# Shaping a minibinder for ribosomal protein bL17

The target was the bacterial large ribosomal subunit protein bL17.

Target sequence: MRHKVAGYKLKRDTAGRNSLLRNLATSVIEAERIVTTVTKAKAVRPLVEHMITLAKTDTLHSRRQAAAVLRTPESVKKLFDTLGTRFGQRNGGYTRIVKLGPRKGDGAEQAMIELVGSELVKRAADRAKRREERLKAQREGRDHEEETDE

Starting binder sequence: GMTPPQLWFKLLNAMMDAIDAVDNGRPDAADAIDRFEAAAREFEKVSPREALNFFDIVRHLRRELRRQ

Computed backbone of the complex, before any changes:
Amino acid sequence: MRHKVAGYKLKRDTAGRNSLLRNLATSVIEAERIVTTVTKAKAVRPLVEHMITLAKTDTLHSRRQAAAVLRTPESVKKLFDTLGTRFGQRNGGYTRIVKLGPRKGDGAEQAMIELVGSELVKRAADRAKRREERLKAQREGRDHEEETDE
Amino acid sequence: GMTPPQLWFKLLNAMMDAIDAVDNGRPDAADAIDRFEAAAREFEKVSPREALNFFDIVRHLRRELRRQ
């Protein structure tokens, strides 16, 4: 359980609150998957999706708007060079939130937020595909193994 | 009036204030959620699709507040 008495006298610092949200958005863009609380995942989702929408129209204005939110040049570059095209045919729904249940200790509801079609999911699917192909080759009498754990 | 980007940032600020109010047990938490919802209704007029995510958060925060 969260102890509400401690720390409750913090100043209402808009810059500090926005800094957390901007850091989370940067992390989602860069890593494509993070684990956080359900509340934070829900809060960061509209920001990440807004960034991806900006990236569909690659202009100096769009890049400046994204740079005002995202913390690193690398995240802005990835957003425009990769994510804008990757999501070009989709109208919204660029993220997925998966609830992971209560955290031990304080019982906070945990969630994973990820970009749809993340590289981690793609790598897992590619490993499964290579394994299937190897098993098929074995059944056909080929002594051809592809070691795929890389 | 405010431009769509200004409305969007106003909405984000109201959302974060409501989250802070609920997380920290502020006595104005219900009012903070109401202000967030009002900002989301204003934004809905210019972007109904994006506003849906914010209404989901409003409902989530009200549920969290009742648990306290």

All structures and binding effects here were predicted by computation, and none was measured.

## The binder's tail and first helix

Swapped into the starting design, the initial reference, Gln68Tyr impaired predicted binding. Neither side chain made lasting contact with the target from the binder's tail. Elsewhere, binder Glu50 and Asn53 gained packing against target His50 and Pro46, so the contacts did not explain the loss.

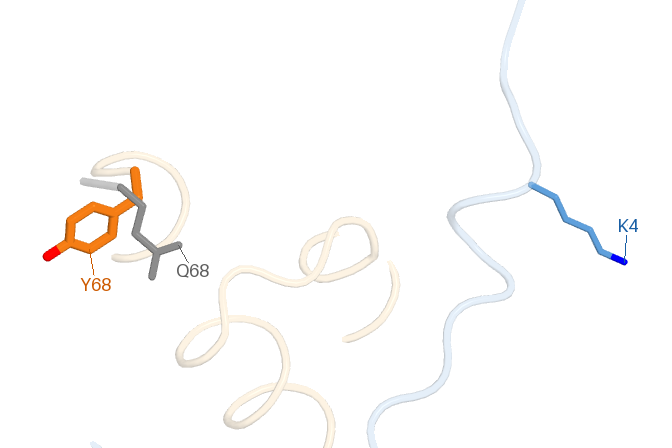
Gln68Tyr and target Lys4, with the old side chain in gray, the new one in orange and the target in blue. Each close-up shows one of several predicted models, with close polar atoms joined by dashes; a bond that most other predictions lack is treated as absent in the text.

Predicted binding, given Met16Arg, dropped sharply. In helix 1, the methionine had rested against target Arg17 and Leu21, whereas the mutant could not be placed reliably. The edit probably removed hydrophobic packing while bringing two positive charges together.

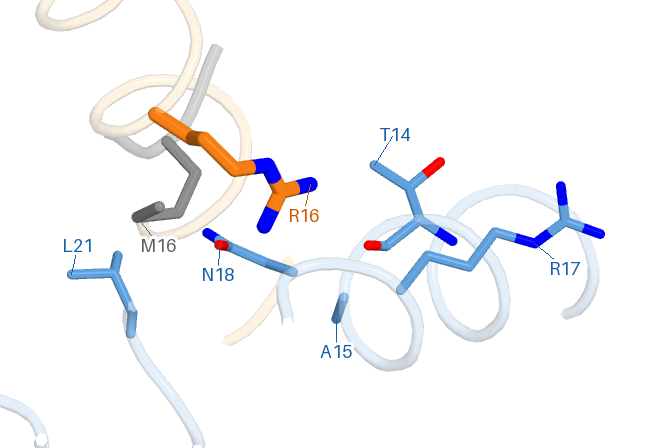
Met16Arg with target Arg17, Asn18 and Leu21.

Leu12Ser+Phe54Leu yielded a much looser binder in the model. Binder Leu12 had grazed target Leu21, and Phe54, in helix 3, had lain against target Pro46. No dependable bound arrangement emerged. Both edits removed nonpolar surface, but this mutant could not separate their effects.

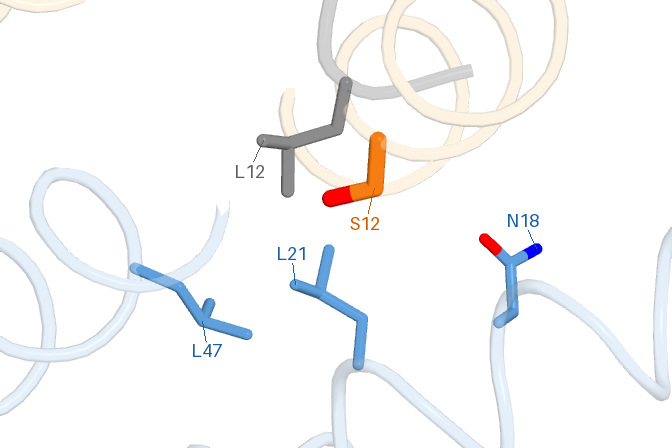
Leu12Ser with target Asn18, Leu21 and Leu47.

## The loop after helix 1

Introduced into the reference, Arg26Tyr greatly boosted predicted binding and was carried forward. Neither residue held a stable target contact from this loop, but binder Asp17 gained a hydrogen bond to target Thr14, while Ile19 and Asn53 settled against target Arg17 and Pro46, respectively. Removing a positive charge may have eased the approach to a basic surface, though no direct contact established the cause.

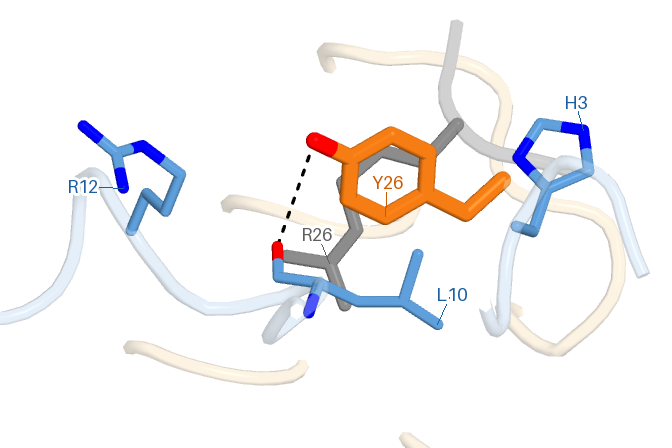
Arg26Tyr with target His3, Leu10 and Arg12.

## The contact faces of helices 3 and 1

With His60Ser, computed binding fell steeply. The histidine in helix 3 had hydrogen-bonded to target Thr39 and leaned on both Thr39 and Lys42. Serine only brushed them, and the binder shifted, rearranging its helix 1 contacts. Serine can form hydrogen bonds too, but it was probably too short to do so here.

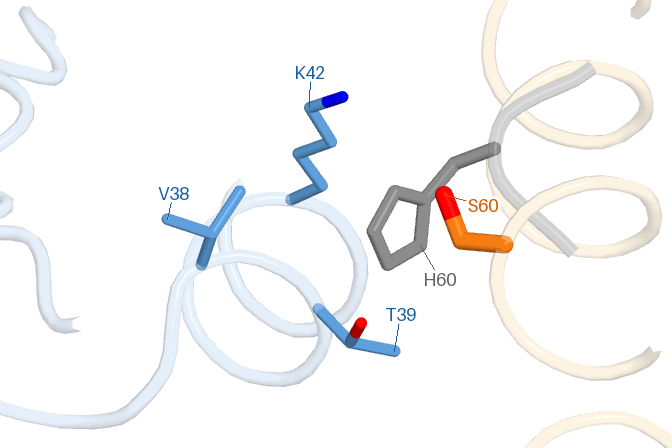
His60Ser with target Val38, Thr39 and Lys42.

Phe54Leu, applied alone, gave a far weaker predicted binder. Leucine still met target Pro46, but binder His60 lost its packing against target Thr39, among other rearrangements. An aromatic face often sits well against a proline ring, and leucine may have been a poor substitute. This edit could have accounted for the Leu12Ser+Phe54Leu result, leaving the effect of Leu12Ser unknown.

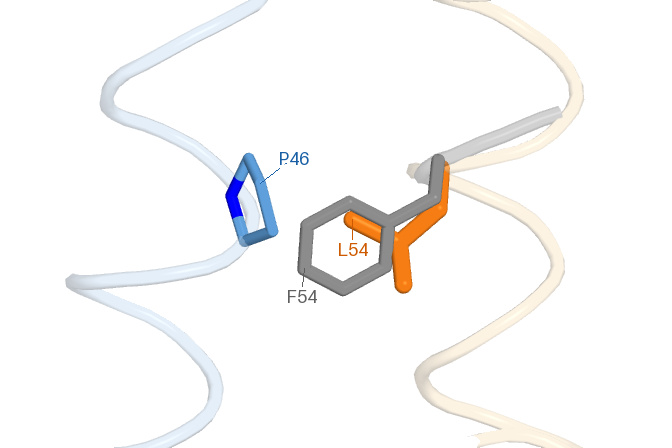
Phe54Leu with target Pro46.

Placed in the reference, Asp17Glu did not appreciably alter predicted binding. The aspartate in helix 1 had hydrogen-bonded to target Thr14, which the longer glutamate only skimmed. That bond appeared dispensable, at least with the negative charge preserved.

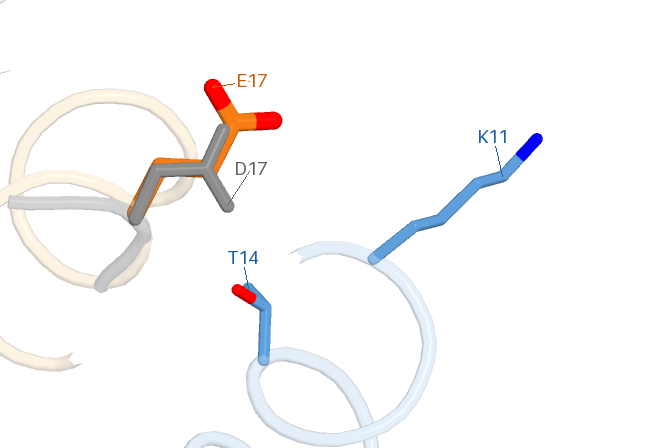
Asp17Glu with target Lys11 and Thr14.

Modelled binding, given Asp17Glu+His60Gln, dropped sharply. The original residues had hydrogen-bonded to target Thr14 and Thr39, but the mutant had no convincing placement. Because Asp17Glu alone was tolerated, His60Gln was the likely cause. Glutamine has more reach than serine, suggesting that the shape of histidine's ring also mattered.

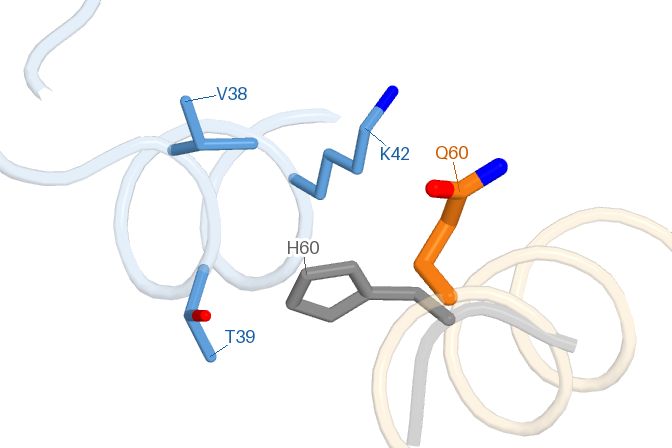
His60Gln with target Val38, Thr39 and Lys42.

Glu50Ile produced a much looser predicted binder. Binder Glu50, in helix 3, had formed a hydrogen bond with target His50, which an isoleucine side chain cannot do. Losing that polar partner was a plausible cause, although the mutant's position on the target was too uncertain to inspect.

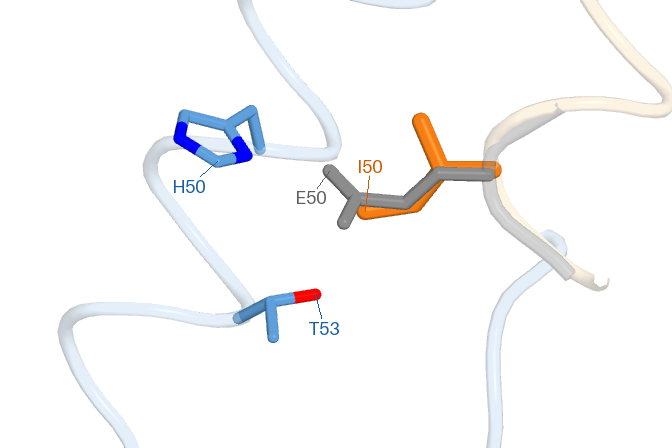
Glu50Ile, overlaid on the reference's pose, with target His50 and Thr53.

## Hydrophobic packing around target Pro46 and Leu47

Swapped into the reference, Trp8Phe improved predicted binding and was kept. In helix 1, tryptophan had touched target Pro46, Leu47 and His50, and phenylalanine retained the latter two. Elsewhere, binder Asp17 traded its bond to target Thr14 for a salt bridge with target Arg17, which lost its contacts with binder Ile19 and Asp23. Binder Tyr26 and Asp28 also engaged target Arg12. The smaller ring may have let the helix seat more comfortably.

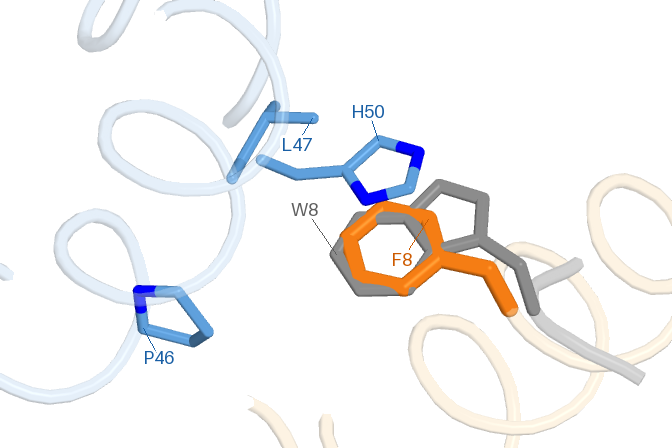
Trp8Phe with target Pro46, Leu47 and His50.

With Phe8Leu+Ile57Asn, predicted binding fell far below the reference. Binder Leu8 kept target His50 but lost Leu47. In helix 3, Asn57 stayed against target Lys42 and hydrogen-bonded to its backbone, but gave up isoleucine's contact with Pro46. The binder moved, and its Asp56 lost a salt bridge to target Lys42. Thinner hydrophobic packing at either edited position could have been responsible.

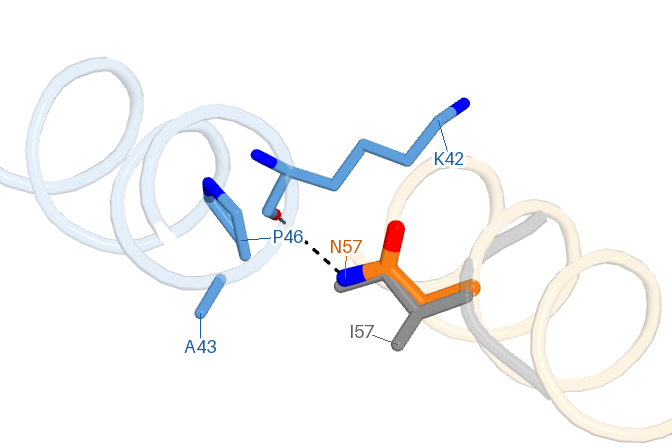
Ile57Asn with target Lys42, Ala43 and Pro46.

## The end of helix 1, near target Arg12

Ala21Asp yielded a binder predicted to be about equivalent to the reference. Alanine had scarcely reached target Arg12, whereas aspartate formed salt bridges with both Lys9 and Arg12. Binder Tyr26 and Asp28 lost their hold on that same arginine, so the edit may simply have exchanged one set of contacts for another.

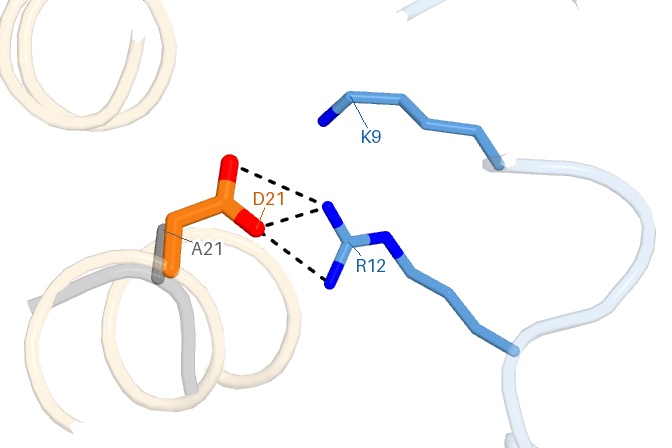
Ala21Asp with target Lys9 and Arg12.

Introduced into the reference, Asn24His left computed binding essentially unchanged. Neither side chain engaged the target consistently. Binder Tyr26 and Asp28 again let go of target Arg12, this time without a replacement, suggesting that those contacts contributed little.

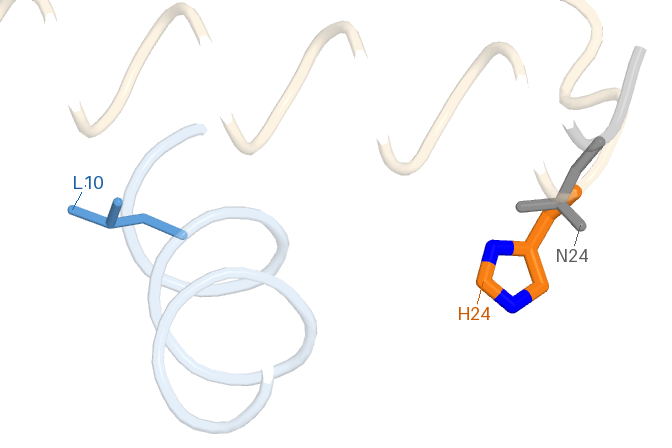
Asn24His with target Leu10.

## Around target Lys42 and Arg17

Predicted binding, given Ile57Tyr, dropped. Isoleucine had fitted against target Lys42 and Pro46, while tyrosine lay against Lys42 and Ala43. The binder shifted and, despite some new contacts, its Met15 and Ile19 came away from target Ala43 and Thr39. The bulky ring probably crowded out this neighboring packing.

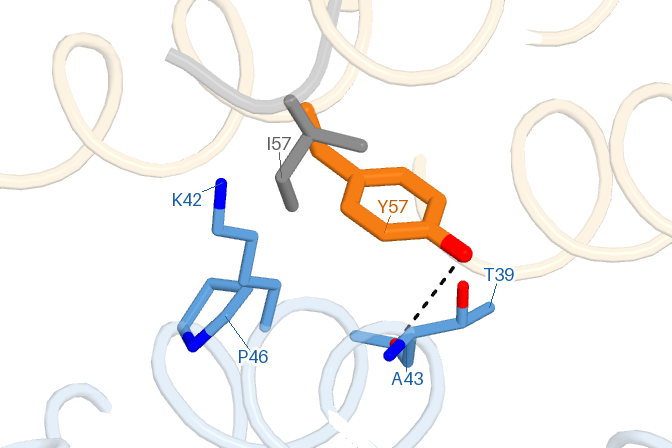
Ile57Tyr with target Thr39, Lys42, Ala43 and Pro46.

Asp20Trp gave a binder on a par with the reference in the model. At this helix 1 position, a salt bridge to target Arg17 gave way to packing against the same residue. Arginine can pair with either a carboxylate or an aromatic ring, and neither seemed to offer an advantage here.

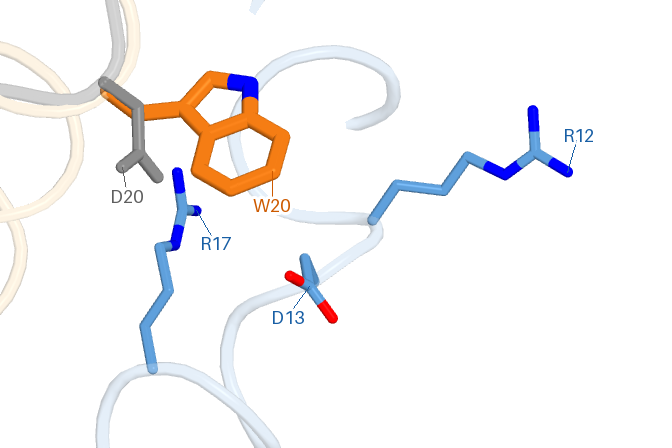
Asp20Trp with target Arg12, Asp13 and Arg17.

Swapped in together, Pro5His+Ile57Val strengthened predicted binding, and the mutant became the reference. Near the start of helix 1, proline had only grazed target Gln65, whereas histidine rested against it and hydrogen-bonded to target His50. Binder Val57 kept target Lys42 but released Pro46, which binder Phe8 now reached. Binder Phe9 and Leu12 also gained packing against target Leu47 and Leu21, respectively. The new hydrogen bond, the smaller residue at position 57 or both may have helped, as neither edit was tried alone.

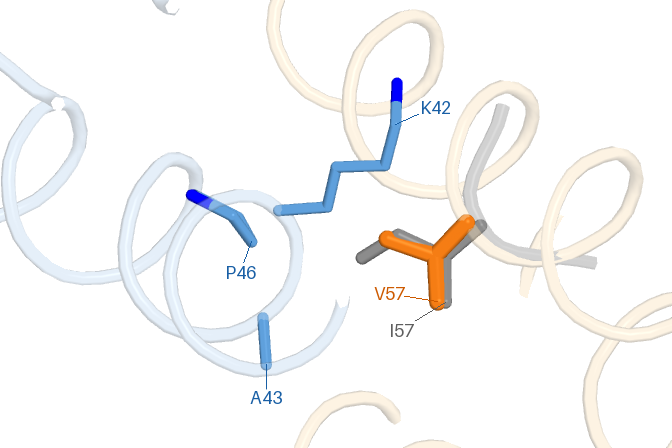
Ile57Val with target Lys42, Ala43 and Pro46.

With Asp20Ala+Arg35Lys, modelled binding stayed level, and the reference was retained. Binder Asp20 had by now only lightly touched target Arg12, and alanine lay against target Arg17 instead. In helix 2, binder Arg35 had sat near the similarly charged target Arg12, while lysine made no persistent contact. Any relief of repulsion brought no evident net benefit.

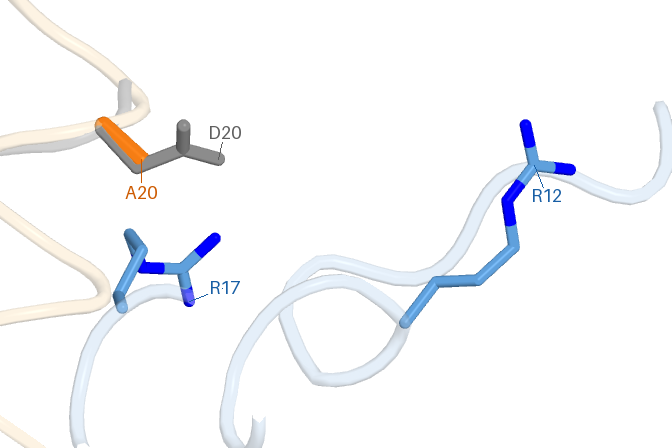
Asp20Ala with target Arg12 and Arg17.

## The whole interface

The best design combined Pro5His+Trp8Phe+Arg26Tyr+Ile57Val. Its predicted binding was far better than that of the starting design, and its interface was modelled with confidence.

Its sequence: GMTPHQLFFKLLNAMMDAIDAVDNGYPDAADAIDRFEAAAREFEKVSPREALNFFDVVRHLRRELRRQ

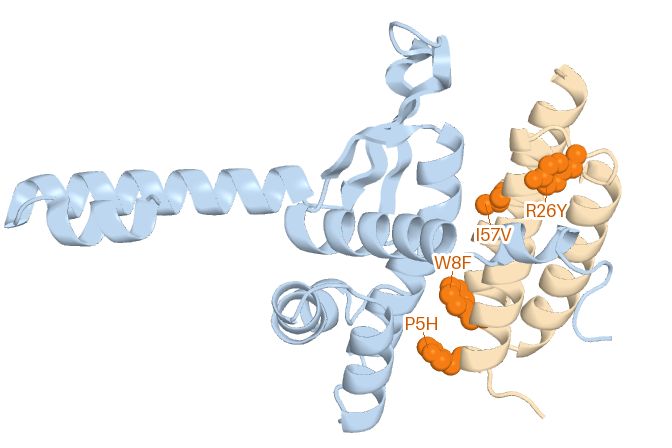
The whole complex, with the target in pale blue, the binder in pale orange and the side chains that differ from the start as orange spheres.

## What bL17 wants from a binder

The predictions favored two binder helices covering the target's surface from Val38 to His50, along with its Arg17 and Leu21. On helix 1, phenylalanine was preferred to tryptophan at position 8, against target Pro46, Leu47 and His50. Binder Phe9, Leu12, Met15, Met16 and Ile19 completed the nonpolar face. On helix 3, the models favored aromatic Phe54 against target Pro46, Glu50 as a hydrogen-bond partner for target His50, and the His60 ring beside target Thr39. Position 57 suited a compact, branched hydrophobic residue, with the best result coming from valine paired with histidine at position 5.

At the edge, tyrosine was strongly favored over arginine at binder position 26, for reasons the contacts left unclear. Positions 17, 20, 21, 24 and 35 tolerated the edits tried, and even new salt bridges there brought no predicted gain. The predictions argued against a positive charge at position 16, isoleucine at 50, loss of the ring at 54 or 60, and tyrosine at 57 or 68.